Biochemist: This site mixes greasy leucine, valine and isoleucine side chains with acids and amides. How does a nanobody cover the first kind while satisfying the second?

The target is an ABM domain-containing protein from Actinomycetes: MSYCAEIVRFTLADSDVDTFLARRQDAIKEVKAAHPKLWSVPMCSRRADGRWVDVWIYETEEAAKTANADAANLPKFLAMVELLDNLDIEATHMPAGAVSPL

The starting nanobody is: QVQLQESGGGLVQAGGSLRLSCTTSGFTRNLYYNSWFRQAPGEEREFVGEILSFSGYARYADSVKGRFTISRDNAKNTFYLQMNSLKTEDTAVYYCARRLLTLNDGVNPANYDPWGQGTQVTVSS

Here is the predicted structure of the unmutated complex.
């Protein structure tokens, strides 16, 4: 089994961080309900240079593609990304053996 | 405001390949599709395919599925149309265009703004 880990990169104004995090909680619930193969959203981190990295993991590459194609129908997701600049999502192949629970 | 510029058109033999580029200028926060259309002489503009601005997810018209691929390089503000196994019926002026993600009628040319100026692709037999 291989997962699709989407590496999400963006910039975000400091004044928008609290609003973004609240909208992100709603977006995760919305995407999970519409796309139940959303498997894990393990992190969202700001780098020292102010750029952000978020990670969203789907059970399969096909599930990730389906969720991305559905984005126009996901108002909470759209409200979250409205705050973001330079949004870029890179799909990566994550082998099941790369999962390391603590 | 936002402008689109195509490049990479030219003459190619049937069965050959060509890659078109569309460079965007101007800042935007909006989510959009980056799209390709084509127009043969005397015909209406025909949807070719589109890619989400923020991911690699693309879709294609049936007439080009499996032969054409759309990709992006957001660091260069550029998206591409890779055309393989070209046929003489692919001869057309190719346009890049953009539509907002919230405009769900993706084959209607009226939902696209801006448009590029177009680049000629000619496929000889």
């Amino acid at each position: 089994m291989s997962y699709c880990a989407e590496i999400v990169r963006f910039t975000l104004a400091d004044s928008d961080v609290d609003t973004f995090l609240a909208r992100r909680q709603d977006a995760i619930k919305e995407v999970k309900a519409a796309h139940p193969k959303l498997w894990s959203v393990p992190m969202c981190s700001r780098r020292a240079d102010g750029r952000w990295v978020d990670v969203w993991i789907y059970e399969t590459e096909e599930a990730a593609k389906t969720a991305n194609a559905d984005a126009a129908n996901l108002p909470k997701f759209l409200a979250m990304v409205e705050l973001l600049d330079n949004l870029d999502i890179e799909a990566t192949h994550m082998p099941a053996g790369a999962v390391s629970p603590l | 405001q936002v402008q689109l510029q195509e490049s990479g058109g030219g003459l190619v033999q049937a069965g050959g390949s060509l890659r078109l580029s569309c460079t965007t200028s101007g800042f935007t926060r909006n989510l959009y599709y980056n799209s390709w259309f084509r127009q043969a002489p005397g015909e209406e503009r025909e949807f070719v395919g589109e890619i989400l601005s923020f991911s690699g997810y693309a879709r294609y018209a049936d007439s080009v599925k499996g032969r054409f691929t759309i990709s992006r390089d957001n660091a260069k503000n550029t998206f591409y149309l890779q055309m393989n196994s070209l046929k003489t019926e692919d001869t057309a002026v190719y346009y890049c265009a953009r539509r907002l993600l919230t405009l769900n009628d993706g084959v209607n040319p009226a939902n696209y703004d801006p448009w590029g100026q177009g680049t000629q692709v000619t496929v000889s037999s």

Structural biologist: Every structure and verdict on binding here comes from computation, with nothing measured. Each round makes substitutions in the working design, the best nanobody so far.

Biochemist: Round one is F to R at position 54, in CDR2.

Structural biologist: F54 rests against target F77, L87 and I89, and pairs backbones with I89. The calculation strongly disfavors arginine and gives no reliable pose. A charge probably suits this nonpolar patch poorly.

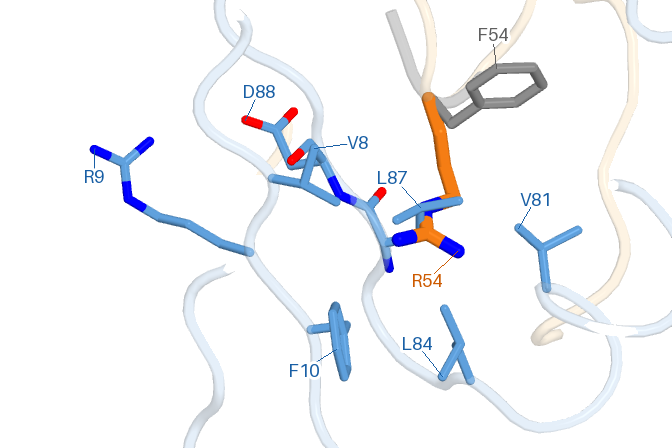
F to R at position 54, overlaid on the earlier pose, with the old side chain gray, the new orange, and target residues including V81, L84 and L87 blue. Throughout, dashed lines are the polar contacts of just the one model drawn; some don't hold up in repeat predictions, and the text doesn't count them.

Biochemist: What about R to N at position 29, S to E at 55 and G to E at 56?

Structural biologist: In CDR1, R29 forms salt bridges with target D16 and D85 and contacts L83. In CDR2, S55 hydrogen-bonds to target N68, and G56 grazes I89. The trio is strongly disfavored, with no dependable pose. Added negative charge near an acidic surface may contribute.

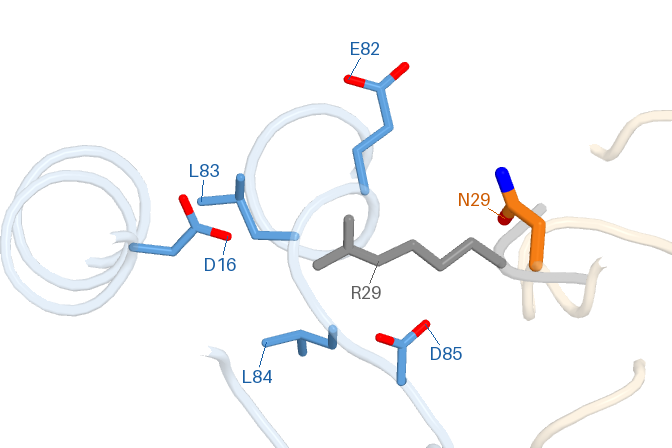
R to N at position 29, with target D16, L83 and D85.

Biochemist: And L to T at position 52, F to V at 54 and N to Y at 104?

Structural biologist: L52 leans on target N68, F54 covers the nonpolar patch, and CDR3's N104 brushes target A72 and N73. This is heavily disfavored and cannot be placed confidently. Losing the ring is a plausible cause, though not isolated.

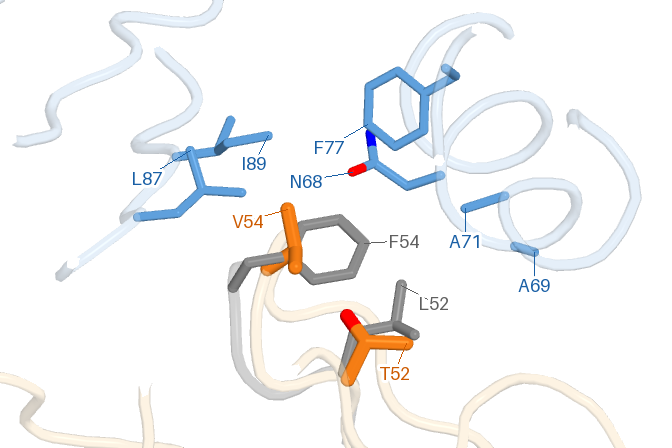
F to V at position 54 and L to T at 52, overlaid on the earlier pose, with target N68, F77 and I89.

Biochemist: L to F at position 52, alone?

Structural biologist: Replacing the leucine against target N68 this way is strongly disfavored by the calculation. No trustworthy pose emerges; perhaps the ring is too bulky.

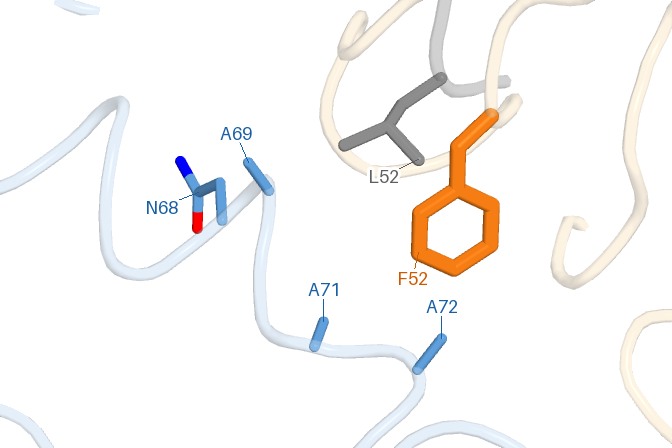
L to F at position 52, with target N68 and A69.

Biochemist: L to I at position 52?

Structural biologist: Starting from that same contact, the calculation is about indifferent, so leucine stays. Isoleucine only skims target N68. Binder N30 gains hydrogen bonds to the target backbone while R29 and S55 each lose one, possibly an even trade.

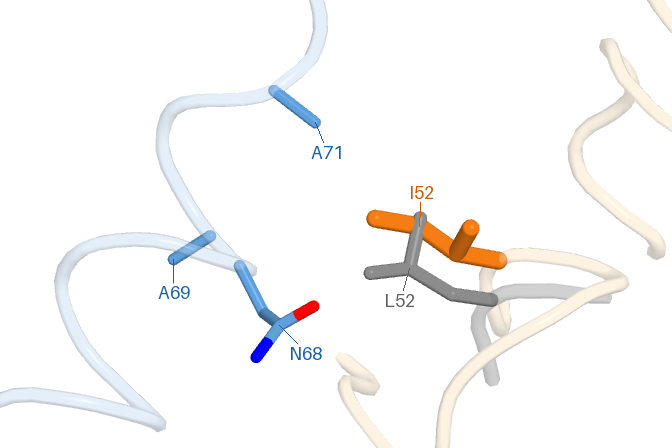
L to I at position 52, with target N68 and A71.

Biochemist: How does F to I at position 54 fare?

Structural biologist: It removes the ring lying on target F77, L87 and I89, and is strongly disfavored, leaving the pose uncertain. Being hydrophobic is apparently not enough.

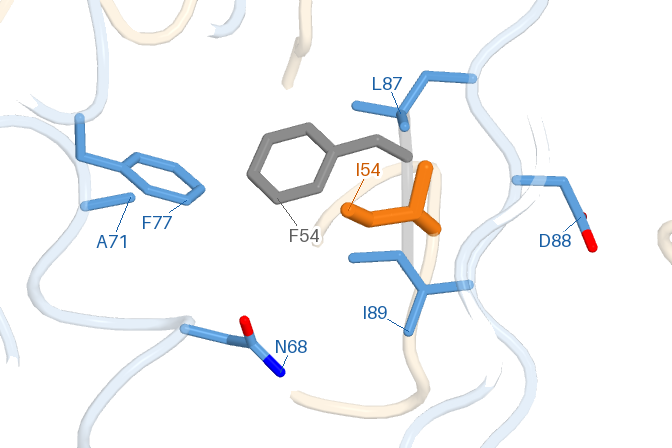
F to I at position 54, with target F77, L87 and I89.

Biochemist: L to M at position 31, in CDR1?

Structural biologist: L31 touches target V81. Methionine comes out about level and is not kept. It also reaches target L78, but binder R29 loses contacts, which may offset that.

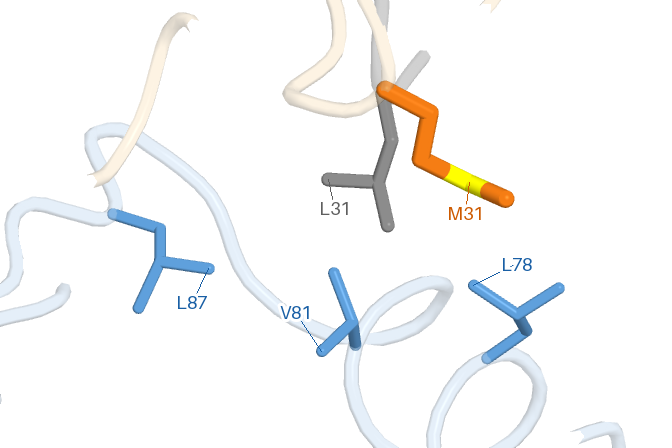
L to M at position 31, with target L78 and V81.

Biochemist: Round eight combines R to L at position 29, L to V at 31 and S to L at 55.

Structural biologist: Those residues supply salt bridges, packing on target V81 and a hydrogen bond to target N68. The calculation heavily disfavors the set and settles on no pose. Losing polar partners could explain it, but the effects are entangled.

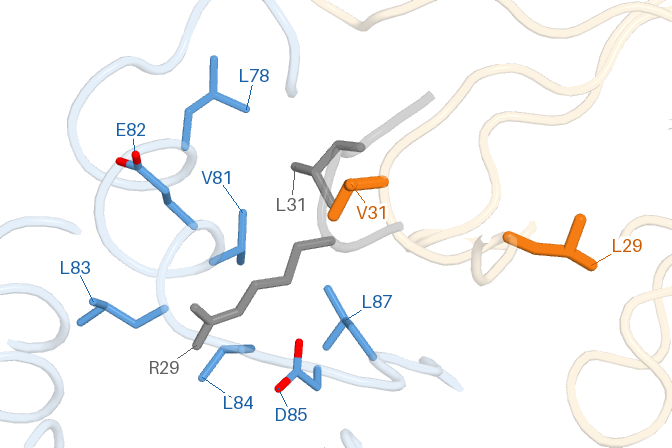
R to L at position 29 and L to V at 31, overlaid on the earlier pose, with target V81 and D85.

Biochemist: R to K at position 29, S to T at 55 and L to I at 103?

Structural biologist: R29 pairs with the target's acids and S55 with its N68; CDR3's L103 has no stable partner. The combination is disfavored. K29 bonds to the backbone of target E82, T55 merely rests on N68, and I103 stays free. The original polar contacts may depend on side-chain geometry.

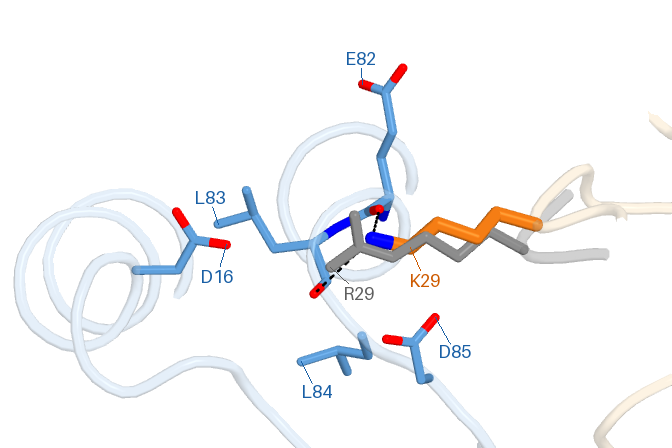
R to K at position 29, with target D16, E82 and D85.

Biochemist: G to D at position 56?

Structural biologist: Glycine just grazes target I89. Aspartate is favored by the calculation and enters the working design. It makes no lasting contact, and binder R29 stops packing against target L83, so contacts don't explain the gain.

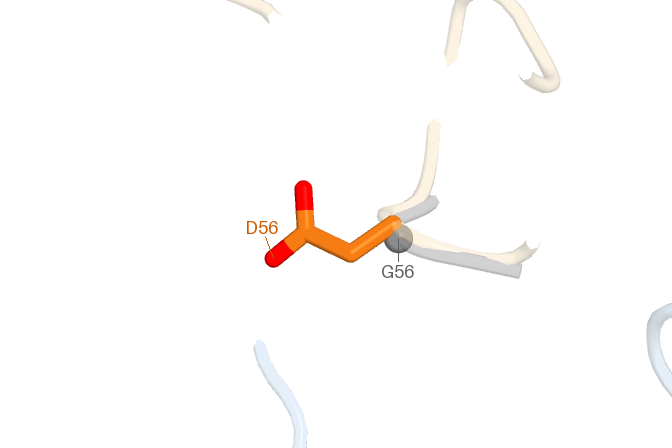
G to D at position 56, with no target residue near enough to draw.

Biochemist: L to Y at position 52?

Structural biologist: Leucine still sits against target N68. Tyrosine is disfavored. It touches N68 and bonds to its backbone, but binder S55 loses its own bond there, again suggesting that a ring crowds this spot.

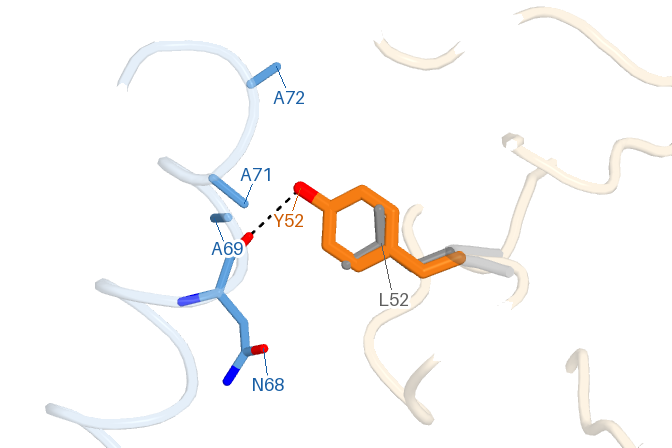
L to Y at position 52, with target N68 and A72.

Biochemist: R to N at position 29, by itself?

Structural biologist: R29 now has just its salt bridge to target D85. The calculation shows no real preference, and arginine stays. Asparagine holds no steady contact, so the bridge seems dispensable in this design.

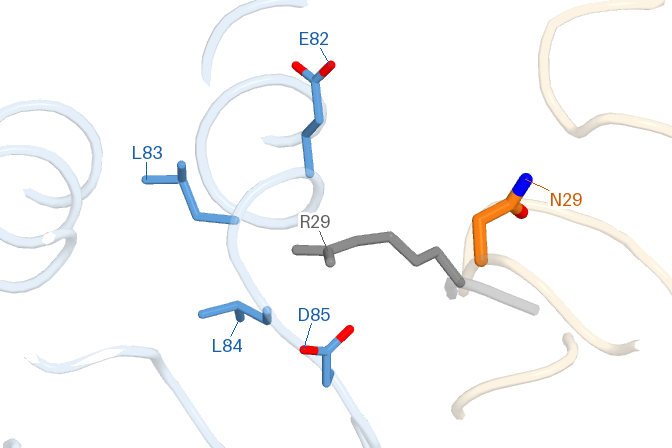
R to N at position 29, with target E82 and D85.

Biochemist: And R to I at position 29?

Structural biologist: The same salt bridge is at stake, and this substitution is disfavored. Isoleucine also lacks a partner, so the difference may be that this position prefers a polar side chain.

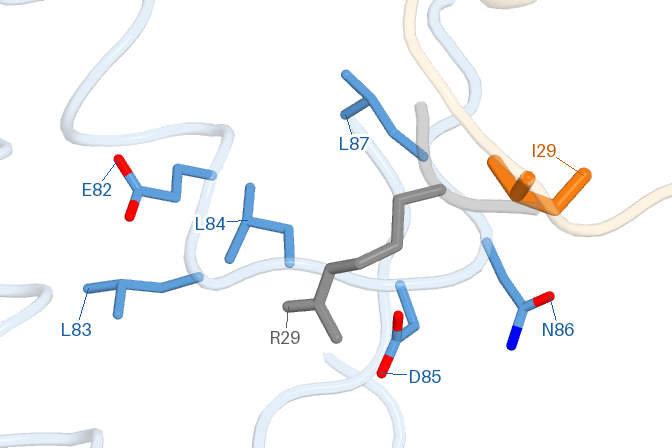
R to I at position 29, with target D85 and N86.

Biochemist: What of L to P at position 52, A to T at 58 and G to P at 106?

Structural biologist: L52 contacts target N68, while A58 in CDR2 and G106 in CDR3 have no regular partners. The calculation strongly favors the set, and all three carry forward. Neither proline holds the target and T58 only brushes its K65, but the pose shifts. Binder Y57 gains a hydrogen bond to target E6 and leaves A69, binder L31 reaches target L87, and binder S55 and R72 each lose a hydrogen bond. The prolines may stiffen the loops, though no single substitution can take credit.

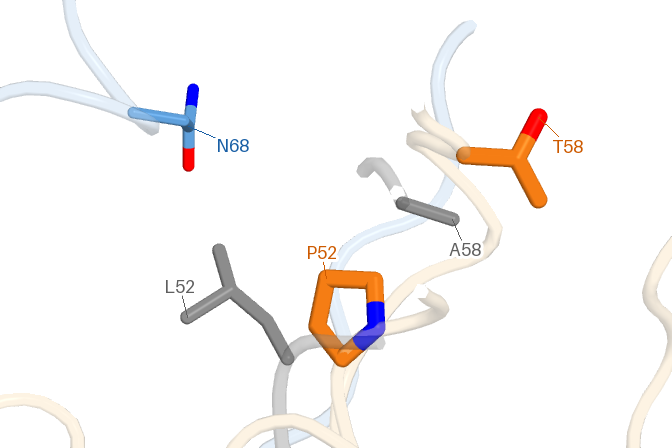
L to P at position 52 and A to T at 58, with target N68.

Biochemist: L to P at position 100, in CDR3?

Structural biologist: L100 has no steady target contact. Proline is neither favored nor disfavored, and is not kept. It too stays clear, although binder Y33 gains a bond to the backbone of target N68.

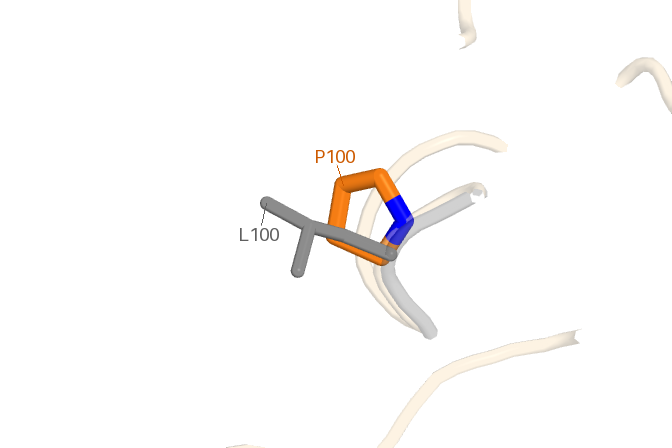
L to P at position 100, with no target residue within drawing range.

Biochemist: S to A at position 53?

Structural biologist: This CDR2 serine has no persistent target partner. Alanine is favored and joins the working design. It has none either, so contacts offer no explanation; an effect on loop shape is possible.

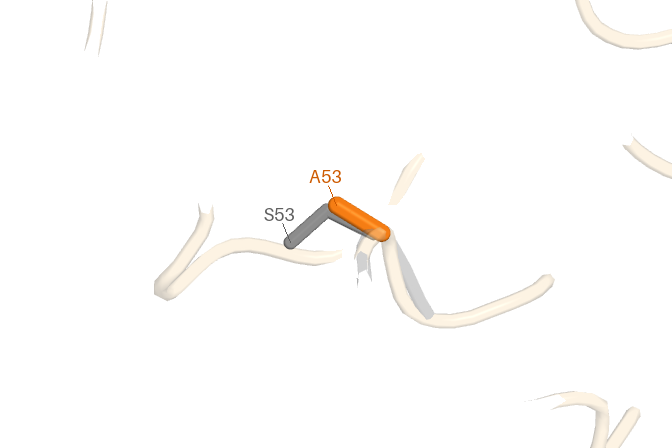
S to A at position 53, with no target residue close enough to show.

Biochemist: Y to R at position 57?

Structural biologist: Y57, in CDR2, hydrogen-bonds to target E6 and lies against E6, K65, N68 and A91. Arginine is strongly disfavored, with no convincing pose. It could in principle pair with E6, but probably cannot replace the ring's packing.

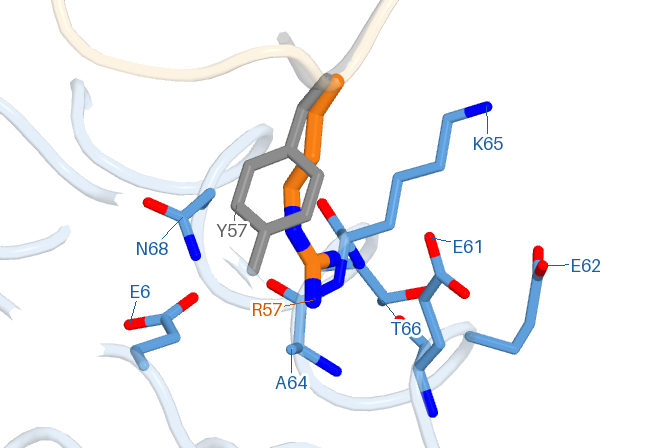
Y to R at position 57, overlaid on the earlier pose, with target E6, K65 and N68.

Biochemist: F to L at position 54?

Structural biologist: F54 now covers target L87 and I89, keeping its backbone bond. The calculation strongly disfavors leucine and cannot place the binder reliably. As with the other replacements, the flat aromatic shape seems to be what is missing.

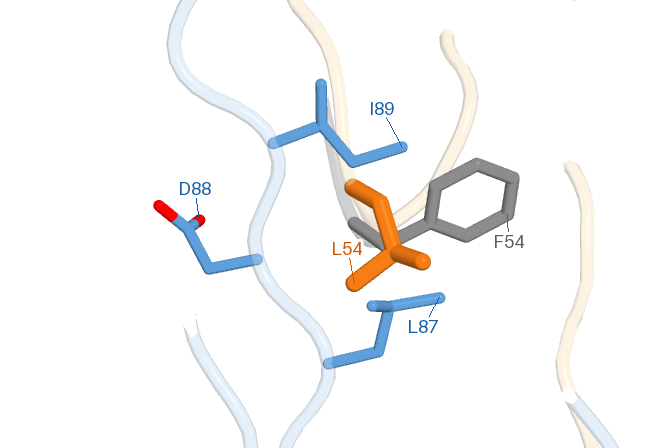
F to L at position 54, overlaid on the earlier pose, with target L87, D88 and I89.

Biochemist: Y to D at position 57?

Structural biologist: Tyrosine spans target E6, K65, N68 and A91. Aspartate is heavily disfavored. It touches only K65, and binder T58 loses its backbone bond to that lysine. A short acid likely covers too little and may repel E6.

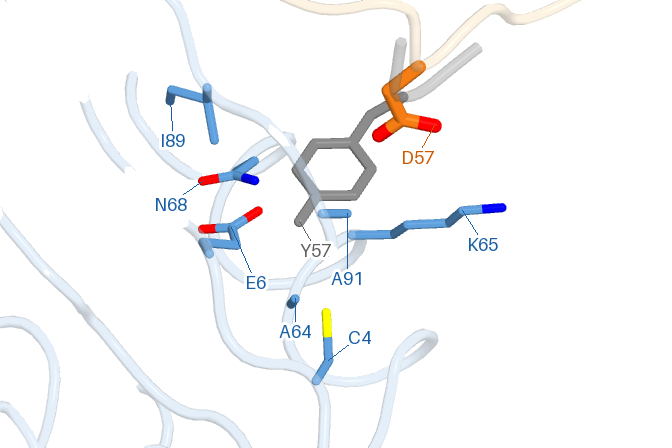
Y to D at position 57, with target E6, K65 and A91.

Biochemist: Which design comes out best overall?

Structural biologist: The one carrying P52, A53, D56, T58 and P106, which the calculation strongly favors over the start and models with a confident interface: QVQLQESGGGLVQAGGSLRLSCTTSGFTRNLYYNSWFRQAPGEEREFVGEIPAFSDYTRYADSVKGRFTISRDNAKNTFYLQMNSLKTEDTAVYYCARRLLTLNDPVNPANYDPWGQGTQVTVSS

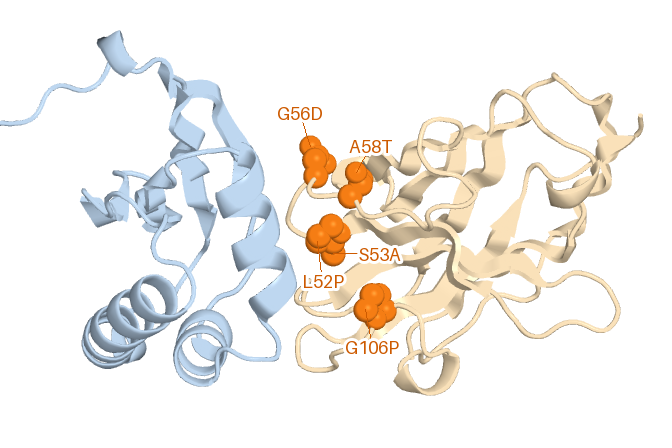
The final complex, with the target pale blue, the binder pale orange and side chains that differ from the start as orange spheres.

Biochemist: So what does this target want from a binder?

Structural biologist: The predictions favor two aromatic anchors in CDR2: F54, covering target L87 and I89 while pairing with that strand's backbone, and Y57, bonding to target E6 and packing beside K65, N68 and A91. Around them, nonpolar binder L31 meets target V81 and L87, and binder L101 meets target A71 and L78. Binder R29 and R72 pair with target D85 and D88 respectively, though asparagine serves about as well at 29.

They also favor changes with little direct contact: A53, D56, and P52, T58 and P106 as a group. They argue against giving up either anchor's ring, putting an aromatic residue at 52, or placing a greasy one at 29.